Scientist: The target is a CdiI immunity protein domain-containing protein from Pseudomonadota, possibly a single domain of it: MSRYDGRPFLRLLDCYVLDAIGHLDDLQRGALEAMEPNLASTFGVDGSWTEIVADQMEFPDSFPAQVRAIWQKNVSLAQDHGTAIDPYEFVLAFVNDNFPDAVV

The starting binder is a nanobody, numbered sequentially rather than by an antibody scheme: QVQLVETGGGLVQPGGSLRLSCAASGFLISLLNVGWARQVPGKGLEWVSYIDIKGNTEYQDSVKGRFTISRDNAKSTVYLQMNSLKPEDTAVYYCATITHPGGDIDYFDSWGQGTQVTVSS

Backbone model:
């Protein structure tokens, strides 16, 4: 089963978190930016794809910085334990743990 | 800022039960190994149980079959269910992140403040 099957907004939310921790690559970013007119129409909100996600989730302006701080702390703890964290595994854990209704 | 906070301690009769909670903030607990240790009066600090990131659990021999460690990632909390409590279980219980899965107190770091459990007839 695909995580995103029937859940186009979940893909945006995962990408938002991935972007907040600095791991959204240029190809992914370009694809999301190209979709912005369709997203604006769908959600009735003018703005970038990140602004649309923040509006729909009611995230404060400080939220990306909060996510990045959590990411950096988990990385630091993993380094102290001699391990590394896959950014995609962090994103899945963060979204699943904090927004379980988005994945149902 | 990383914080682990233990709650759920108290006074209980032998044979009773308690459930300890370890609430985490500032990081994702689901991506770390976590364990419980205890400071028994007149003895040093000893490990009790741990749960790794895959959900595998281990227990000190003296608590096997009586204690159960579990994790609720959505609540950012690790639990220690303690059944069939004995006076020997009287201790301050701490949760901590652990550097390696294993029954060795030297692997425990980033400690909470602890919660007192007293088992008294």
């Amino acid at each position: 089963m695909s995580r995103y099957d029937g859940r186009p907004f979940l893909r945006l939310l995962d990408c938002y978190v991935l972007d907040a921790i600095g791991h959204l690559d240029d190809l992914q970013r370009g694809a999301l930016e190209a979709m912005e007119p369709n997203l604006a129409s769908t959600f009735g909100v003018d703005g970038s794809w990140t602004e649309i996600v923040a509006d729909q989730m009611e995230f404060p302006d400080s939220f990306p910085a909060q996510v990045r701080a959590i990411w950096q702390k988990n990385v630091s703890l993993a380094q102290d334990h001699g391990t590394a964290i896959d950014p995609y595994e962090f994103v899945l854990a963060f979204v699943n743990d904090n927004f379980p209704d988005a994945v149902v | 800022q990383v914080q682990l906070v233990e709650t759920g301690g108290g006074l209980v009769q032998p044979g009773g039960s308690l459930r300890l909670s370890c609430a985490a903030s500032g990081f994702l607990i689901s991506l770390l190994n976590v364990g419980w240790a205890r400071q028994v009066p007149g003895k040093g600090l000893e490990w009790v149980s741990y749960i790794d990131i895959k959900g595998n659990t281990e227990y000190q021999d003296s608590v096997k079959g009586r204690f159960t460690i579990s994790r609720d990632n959505a609540k950012s909390t690790v639990y220690l269910q303690m059944n069939s409590l004995k006076p020997e279980d009287t201790a301050v219980y701490y949760c901590a992140t652990i550097t390696h899965p294993g029954g060795d107190i030297d692997y425990f770091d980033s400690w909470g403040q602890g919660t007192q459990v007293t088992v008294s007839s």

Where do they meet?

Colleague: On a mostly helical surface. In the binder's CDR1 loop, F27 lies against target K73 and L77, while L28 touches I70, F90, A93 and F94 and hydrogen-bonds through its backbone to N74. Binder S30 hydrogen-bonds to target D97, L31 meets I85, F90 and A93, and L32 meets L77. Framework V2 touches target K73, and T99 in CDR3 touches target H81. None of these binders has been made or tested; all structures and outcomes are predictions.

Scientist: Call the best design so far the template. True or false: L28->V would boost its affinity.

Colleague: False; predicted affinity falls sharply. Leucine reaches into the hydrophobic patch around target F90 and F94, whereas the valine design has no reliable pose. The shorter side chain probably cannot fill that space.

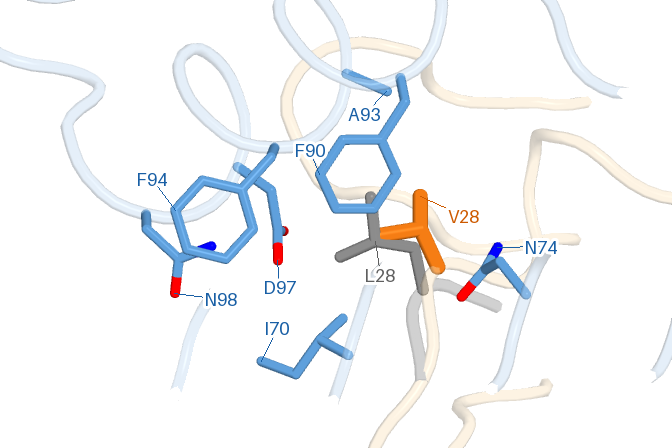
L28->V, with the old side chain gray, the new one orange, and target residues including I70, F90 and F94 blue. The close-ups each come from a single predicted structure, whose polar contacts are dashed; the discussion ignores those that don't recur across predictions.

Scientist: I wonder whether T99->S makes this a weaker binder.

Colleague: Not weaker; it is predicted to be stronger, and becomes the template. Both residues rest against target H81, so the contacts don't explain why removing a methyl group helps.

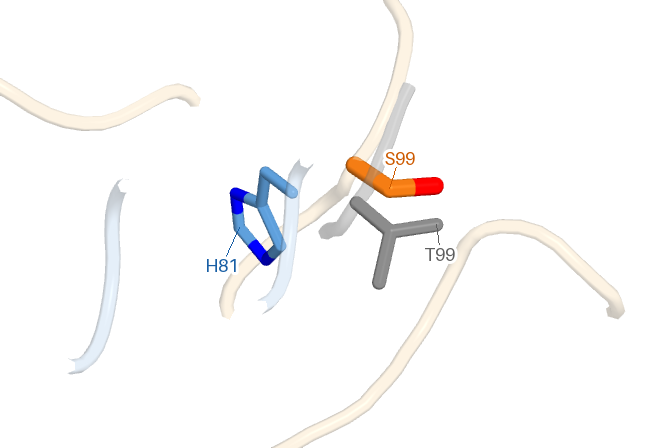
T99->S beside target H81.

Scientist: Should Y107->N with D109->L be considered a gain-of-binding design?

Colleague: Yes, it gains predicted binding, and both CDR3 replacements are kept. Position 107 has no consistent target contact before or after. At 109, a hydrogen bond to target H81 gives way to leucine packing, and binder T97 gains a hydrogen bond to that histidine. This arrangement may suit the ring better, though neither replacement is tested alone.

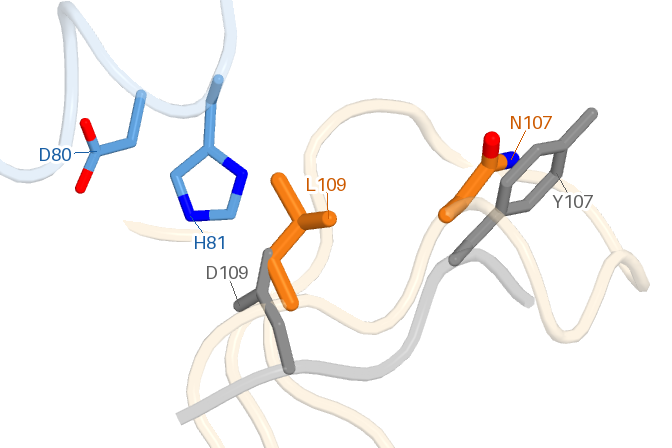
D109->L and Y107->N with target D80 and H81.

Scientist: True or false: L28->V together with I98->L would raise affinity.

Colleague: False; computed affinity goes down. V28 keeps the backbone bond to target N74 and touches F90 and F94, but loses I70 and A93. CDR3 residue 98 only grazes target H81 either way, so lost CDR1 packing is the likelier cause.

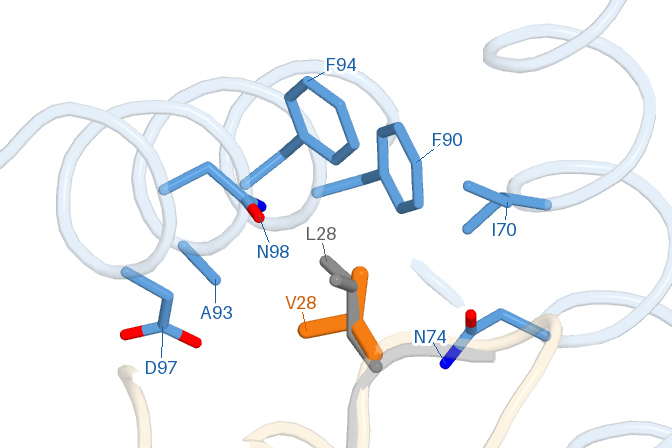
L28->V among target I70, F90, A93 and F94.

Scientist: Might you tell me if F27->Q weakens binding?

Colleague: Yes, it is predicted to be much weaker, with no dependable pose. Phenylalanine lies against target K73 and L77, and polar glutamine is probably a poor partner for their hydrocarbon portions.

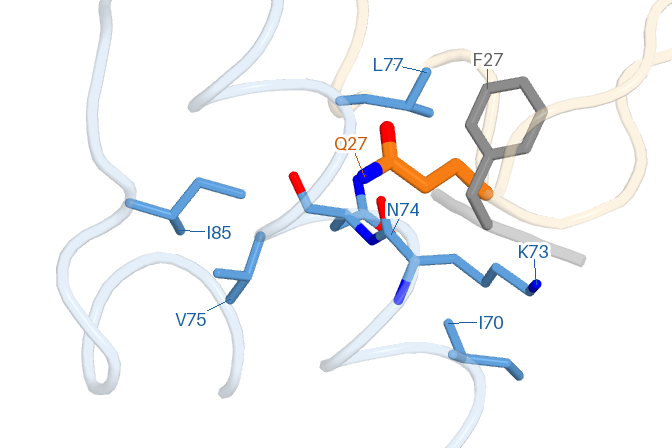
F27->Q, overlaid on the template's pose, near target K73 and L77.

Scientist: Does L28->V plus S110->N count as a gain of binding?

Colleague: No, the modelled loss is large. V28 still bonds to target N74, but of the hydrophobic patch it retains only F90. CDR3 residue 110 shifts from brushing target L77 to brushing D80 and H81. The underfilled patch again seems the likely problem.

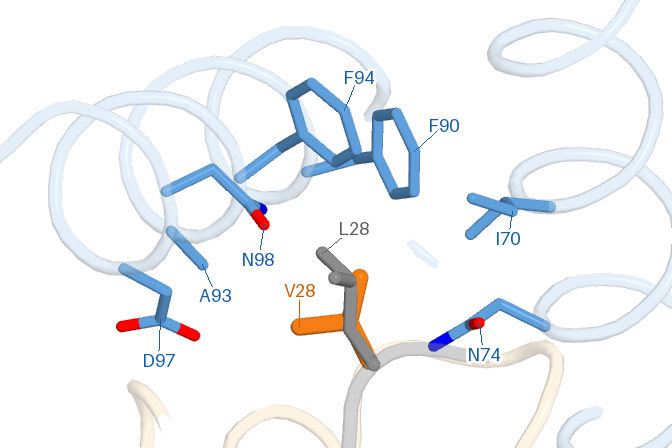
L28->V with target N74, F90 and their neighbors.

Scientist: True or false: combining L28->V and N33->Y would improve affinity.

Colleague: False; expected affinity drops steeply. CDR1 residue 33 makes no lasting target contact in either form, and V28 keeps only target F90 and the N74 bond. The result resembles that of valine alone.

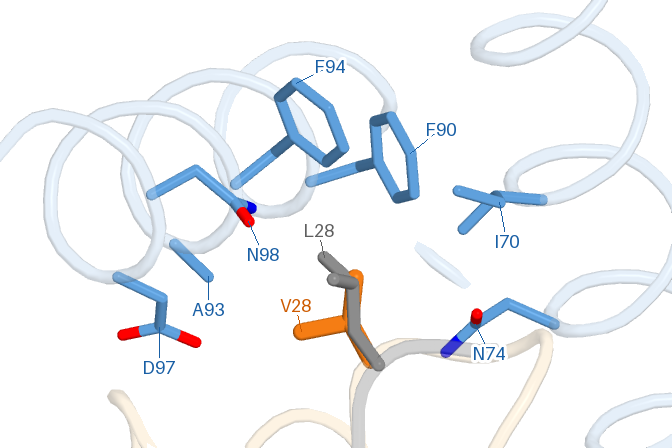
L28->V facing target I70, F90 and F94.

Scientist: I wonder if L32->F with I98->L gives a weaker binder.

Colleague: Yes, weaker in the prediction. L32 touches target L77, and phenylalanine adds N74, A78 and H81, while residue 98 still skims H81. More contact need not mean a better fit: the ring may crowd this helix, though its effect can't be separated from that of I98->L.

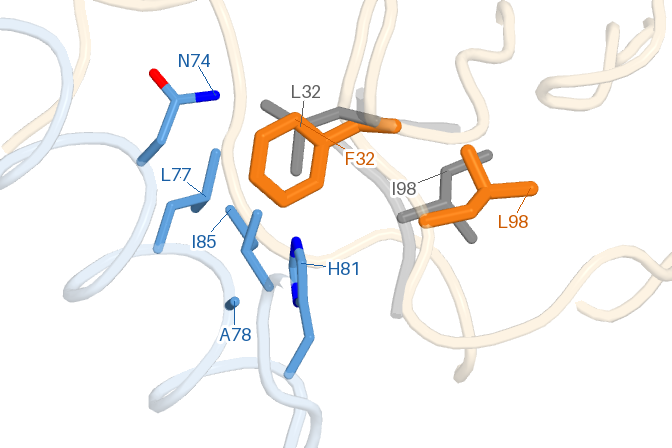
L32->F and I98->L near target N74, L77, A78 and H81.

Scientist: Should L109->I with S110->N be classed as gaining binding?

Colleague: Yes, computed binding improves, and this becomes the template. I109 still lies against target H81, and N110 settles onto L77, which serine only brushes. Binder V2 loses target K73. A closer CDR3 fit may outweigh that loss, but the credit belongs to the pair.

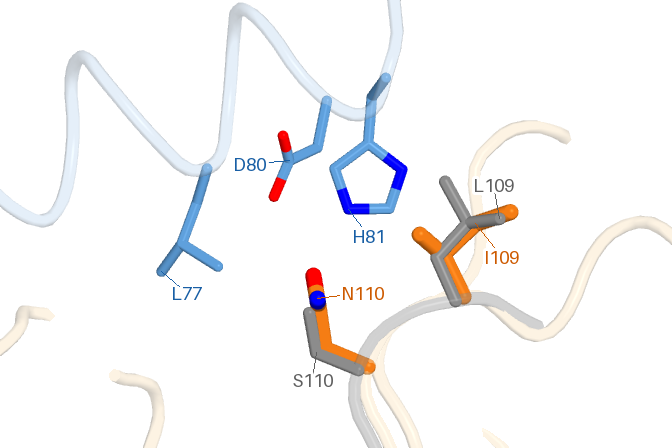
L109->I and S110->N with target L77, D80 and H81.

Scientist: True or false: the binder's T97->D would boost affinity.

Colleague: False; predicted affinity plunges. Threonine hydrogen-bonds to target H81, and with aspartate no convincing pose emerges. A charged group may be costly to shield from water here.

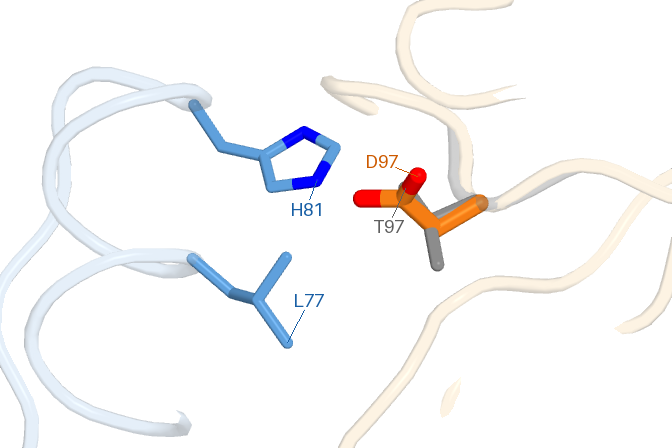
Binder T97->D, overlaid on the template's pose, near target L77 and H81.

Scientist: Could you tell me whether L28->Y with I109->N weakens the binder?

Colleague: Yes, greatly, according to the prediction, and its placement becomes uncertain. Tyrosine may be too bulky for leucine's space by target F90 and F94, while asparagine removes a nonpolar partner for H81. Either could be responsible.

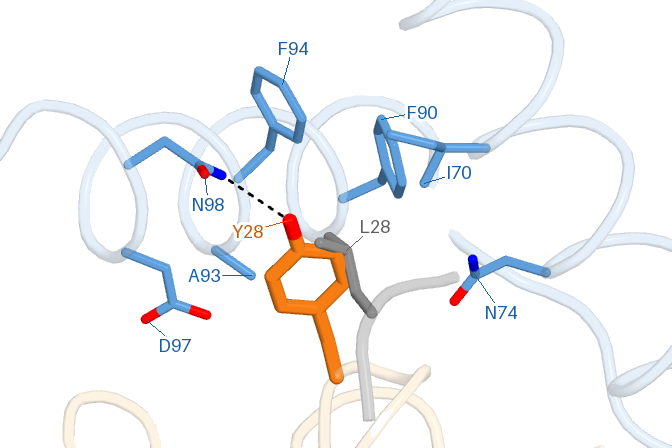
L28->Y among target I70, F90, A93 and F94.

Scientist: Is G26->L with F27->Y a gain-of-binding design?

Colleague: No, it loses much of its predicted binding and has no trustworthy pose. G26 in CDR1 lightly touches target A69, I70 and K73, perhaps leaving little room for a side chain. Tyrosine's hydroxyl could also disturb the ring's fit against target K73 and L77.

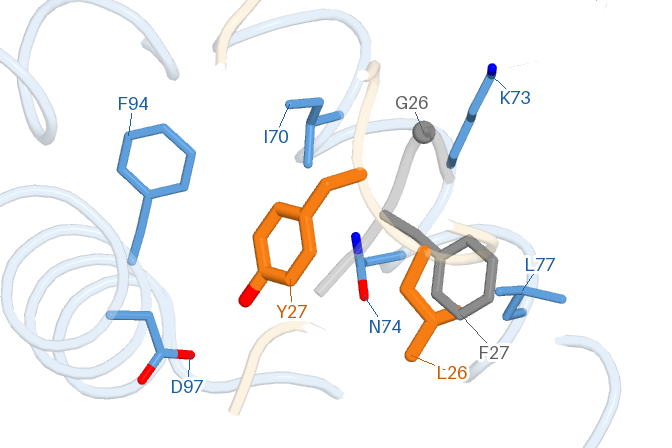
G26->L and F27->Y near target I70, K73 and L77.

Scientist: True or false: G26->Y plus I109->Q would increase affinity.

Colleague: False; modelled affinity is far lower, and the pose is unresolved. Tyrosine may crowd target A69, I70 and K73 or disrupt a loop shape that glycine allows. Glutamine may also suit target H81 less well than isoleucine does.

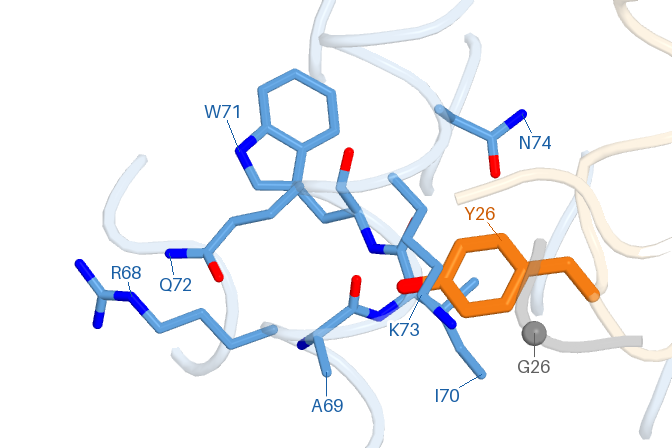
G26->Y, overlaid on the template's pose, beside target A69, I70 and K73.

Scientist: I wonder whether T97->P makes a weaker binder.

Colleague: Yes, it is expected to be far weaker. Proline touches target H81 but lacks threonine's hydrogen bond, and binder N110 loses its packing against target L77. Both the missing bond and a constrained backbone could contribute.

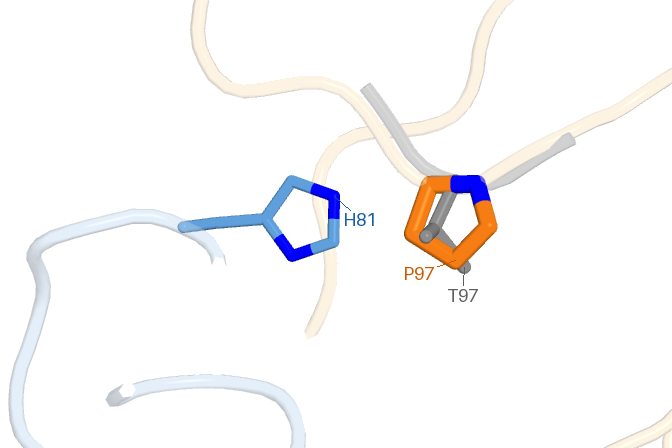
Binder T97->P beside target H81.

Scientist: Should S30->D with I98->D be considered a gain?

Colleague: No, computed binding falls heavily, with no settled pose. S30 hydrogen-bonds to target D97, which would probably repel an aspartate. In this template I98 bonds to target H81 through its backbone, and a charged replacement might unsettle that loop. Their separate effects are unknown.

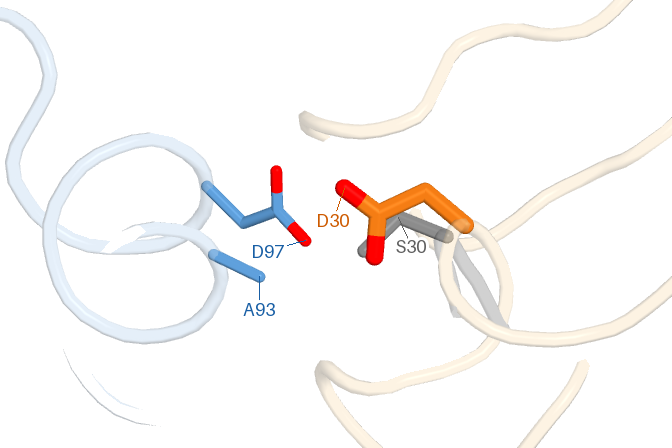
S30->D, overlaid on the template's pose, near target A93 and D97.

Scientist: True or false: G26->L with F27->G would boost affinity.

Colleague: False; predicted affinity drops a long way, and no clear pose remains. The pair adds bulk beside target A69, I70 and K73 and removes the ring covering K73 and L77. Both changes plausibly hurt.

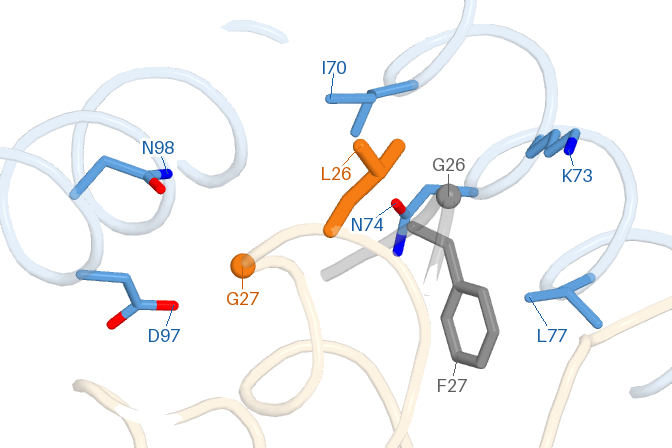
G26->L and F27->G, overlaid on the template's pose, with target I70, K73 and L77.

Scientist: Which design is best overall?

Colleague: The one carrying T99->S, Y107->N, D109->I (by way of leucine) and S110->N. It is predicted to bind far better than the start, with a confidently modelled interface: QVQLVETGGGLVQPGGSLRLSCAASGFLISLLNVGWARQVPGKGLEWVSYIDIKGNTEYQDSVKGRFTISRDNAKSTVYLQMNSLKPEDTAVYYCATISHPGGDIDNFINWGQGTQVTVSS

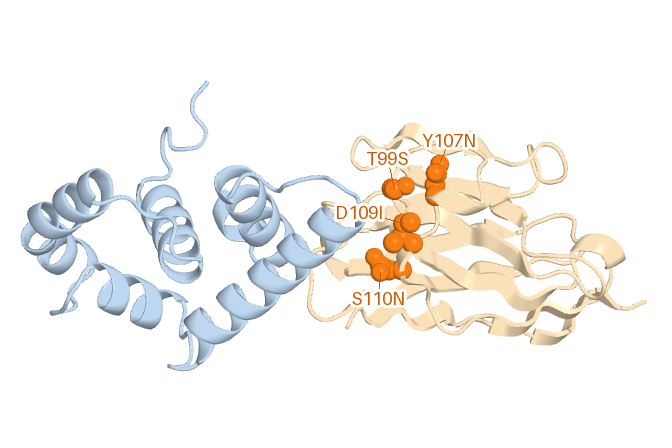
The final complex, with the target pale blue, the binder pale orange, and side chains that differ from the start as orange spheres.

Scientist: What does this target want from a binder?

Colleague: The predictions favor a largely hydrophobic CDR1: phenylalanine at 27 against target K73 and L77, leucine at 28 in the patch of I70, F90, A93 and F94, and leucines at 31 and 32 alongside, with S30 bonding to target D97.

In CDR3 they favor surrounding target H81, with a hydrogen bond from T97, backbone bonds from I98 and a small S99, and nonpolar packing from I109, while N110 rests on target L77.

They disfavor valine at binder position 28, glutamine at 27, and aspartate or proline at 97. With less certainty, because the replacements come in pairs, they also argue against extra bulk at 26, 28 or 32, acidic residues at 30 or 98, and polar ones at 109.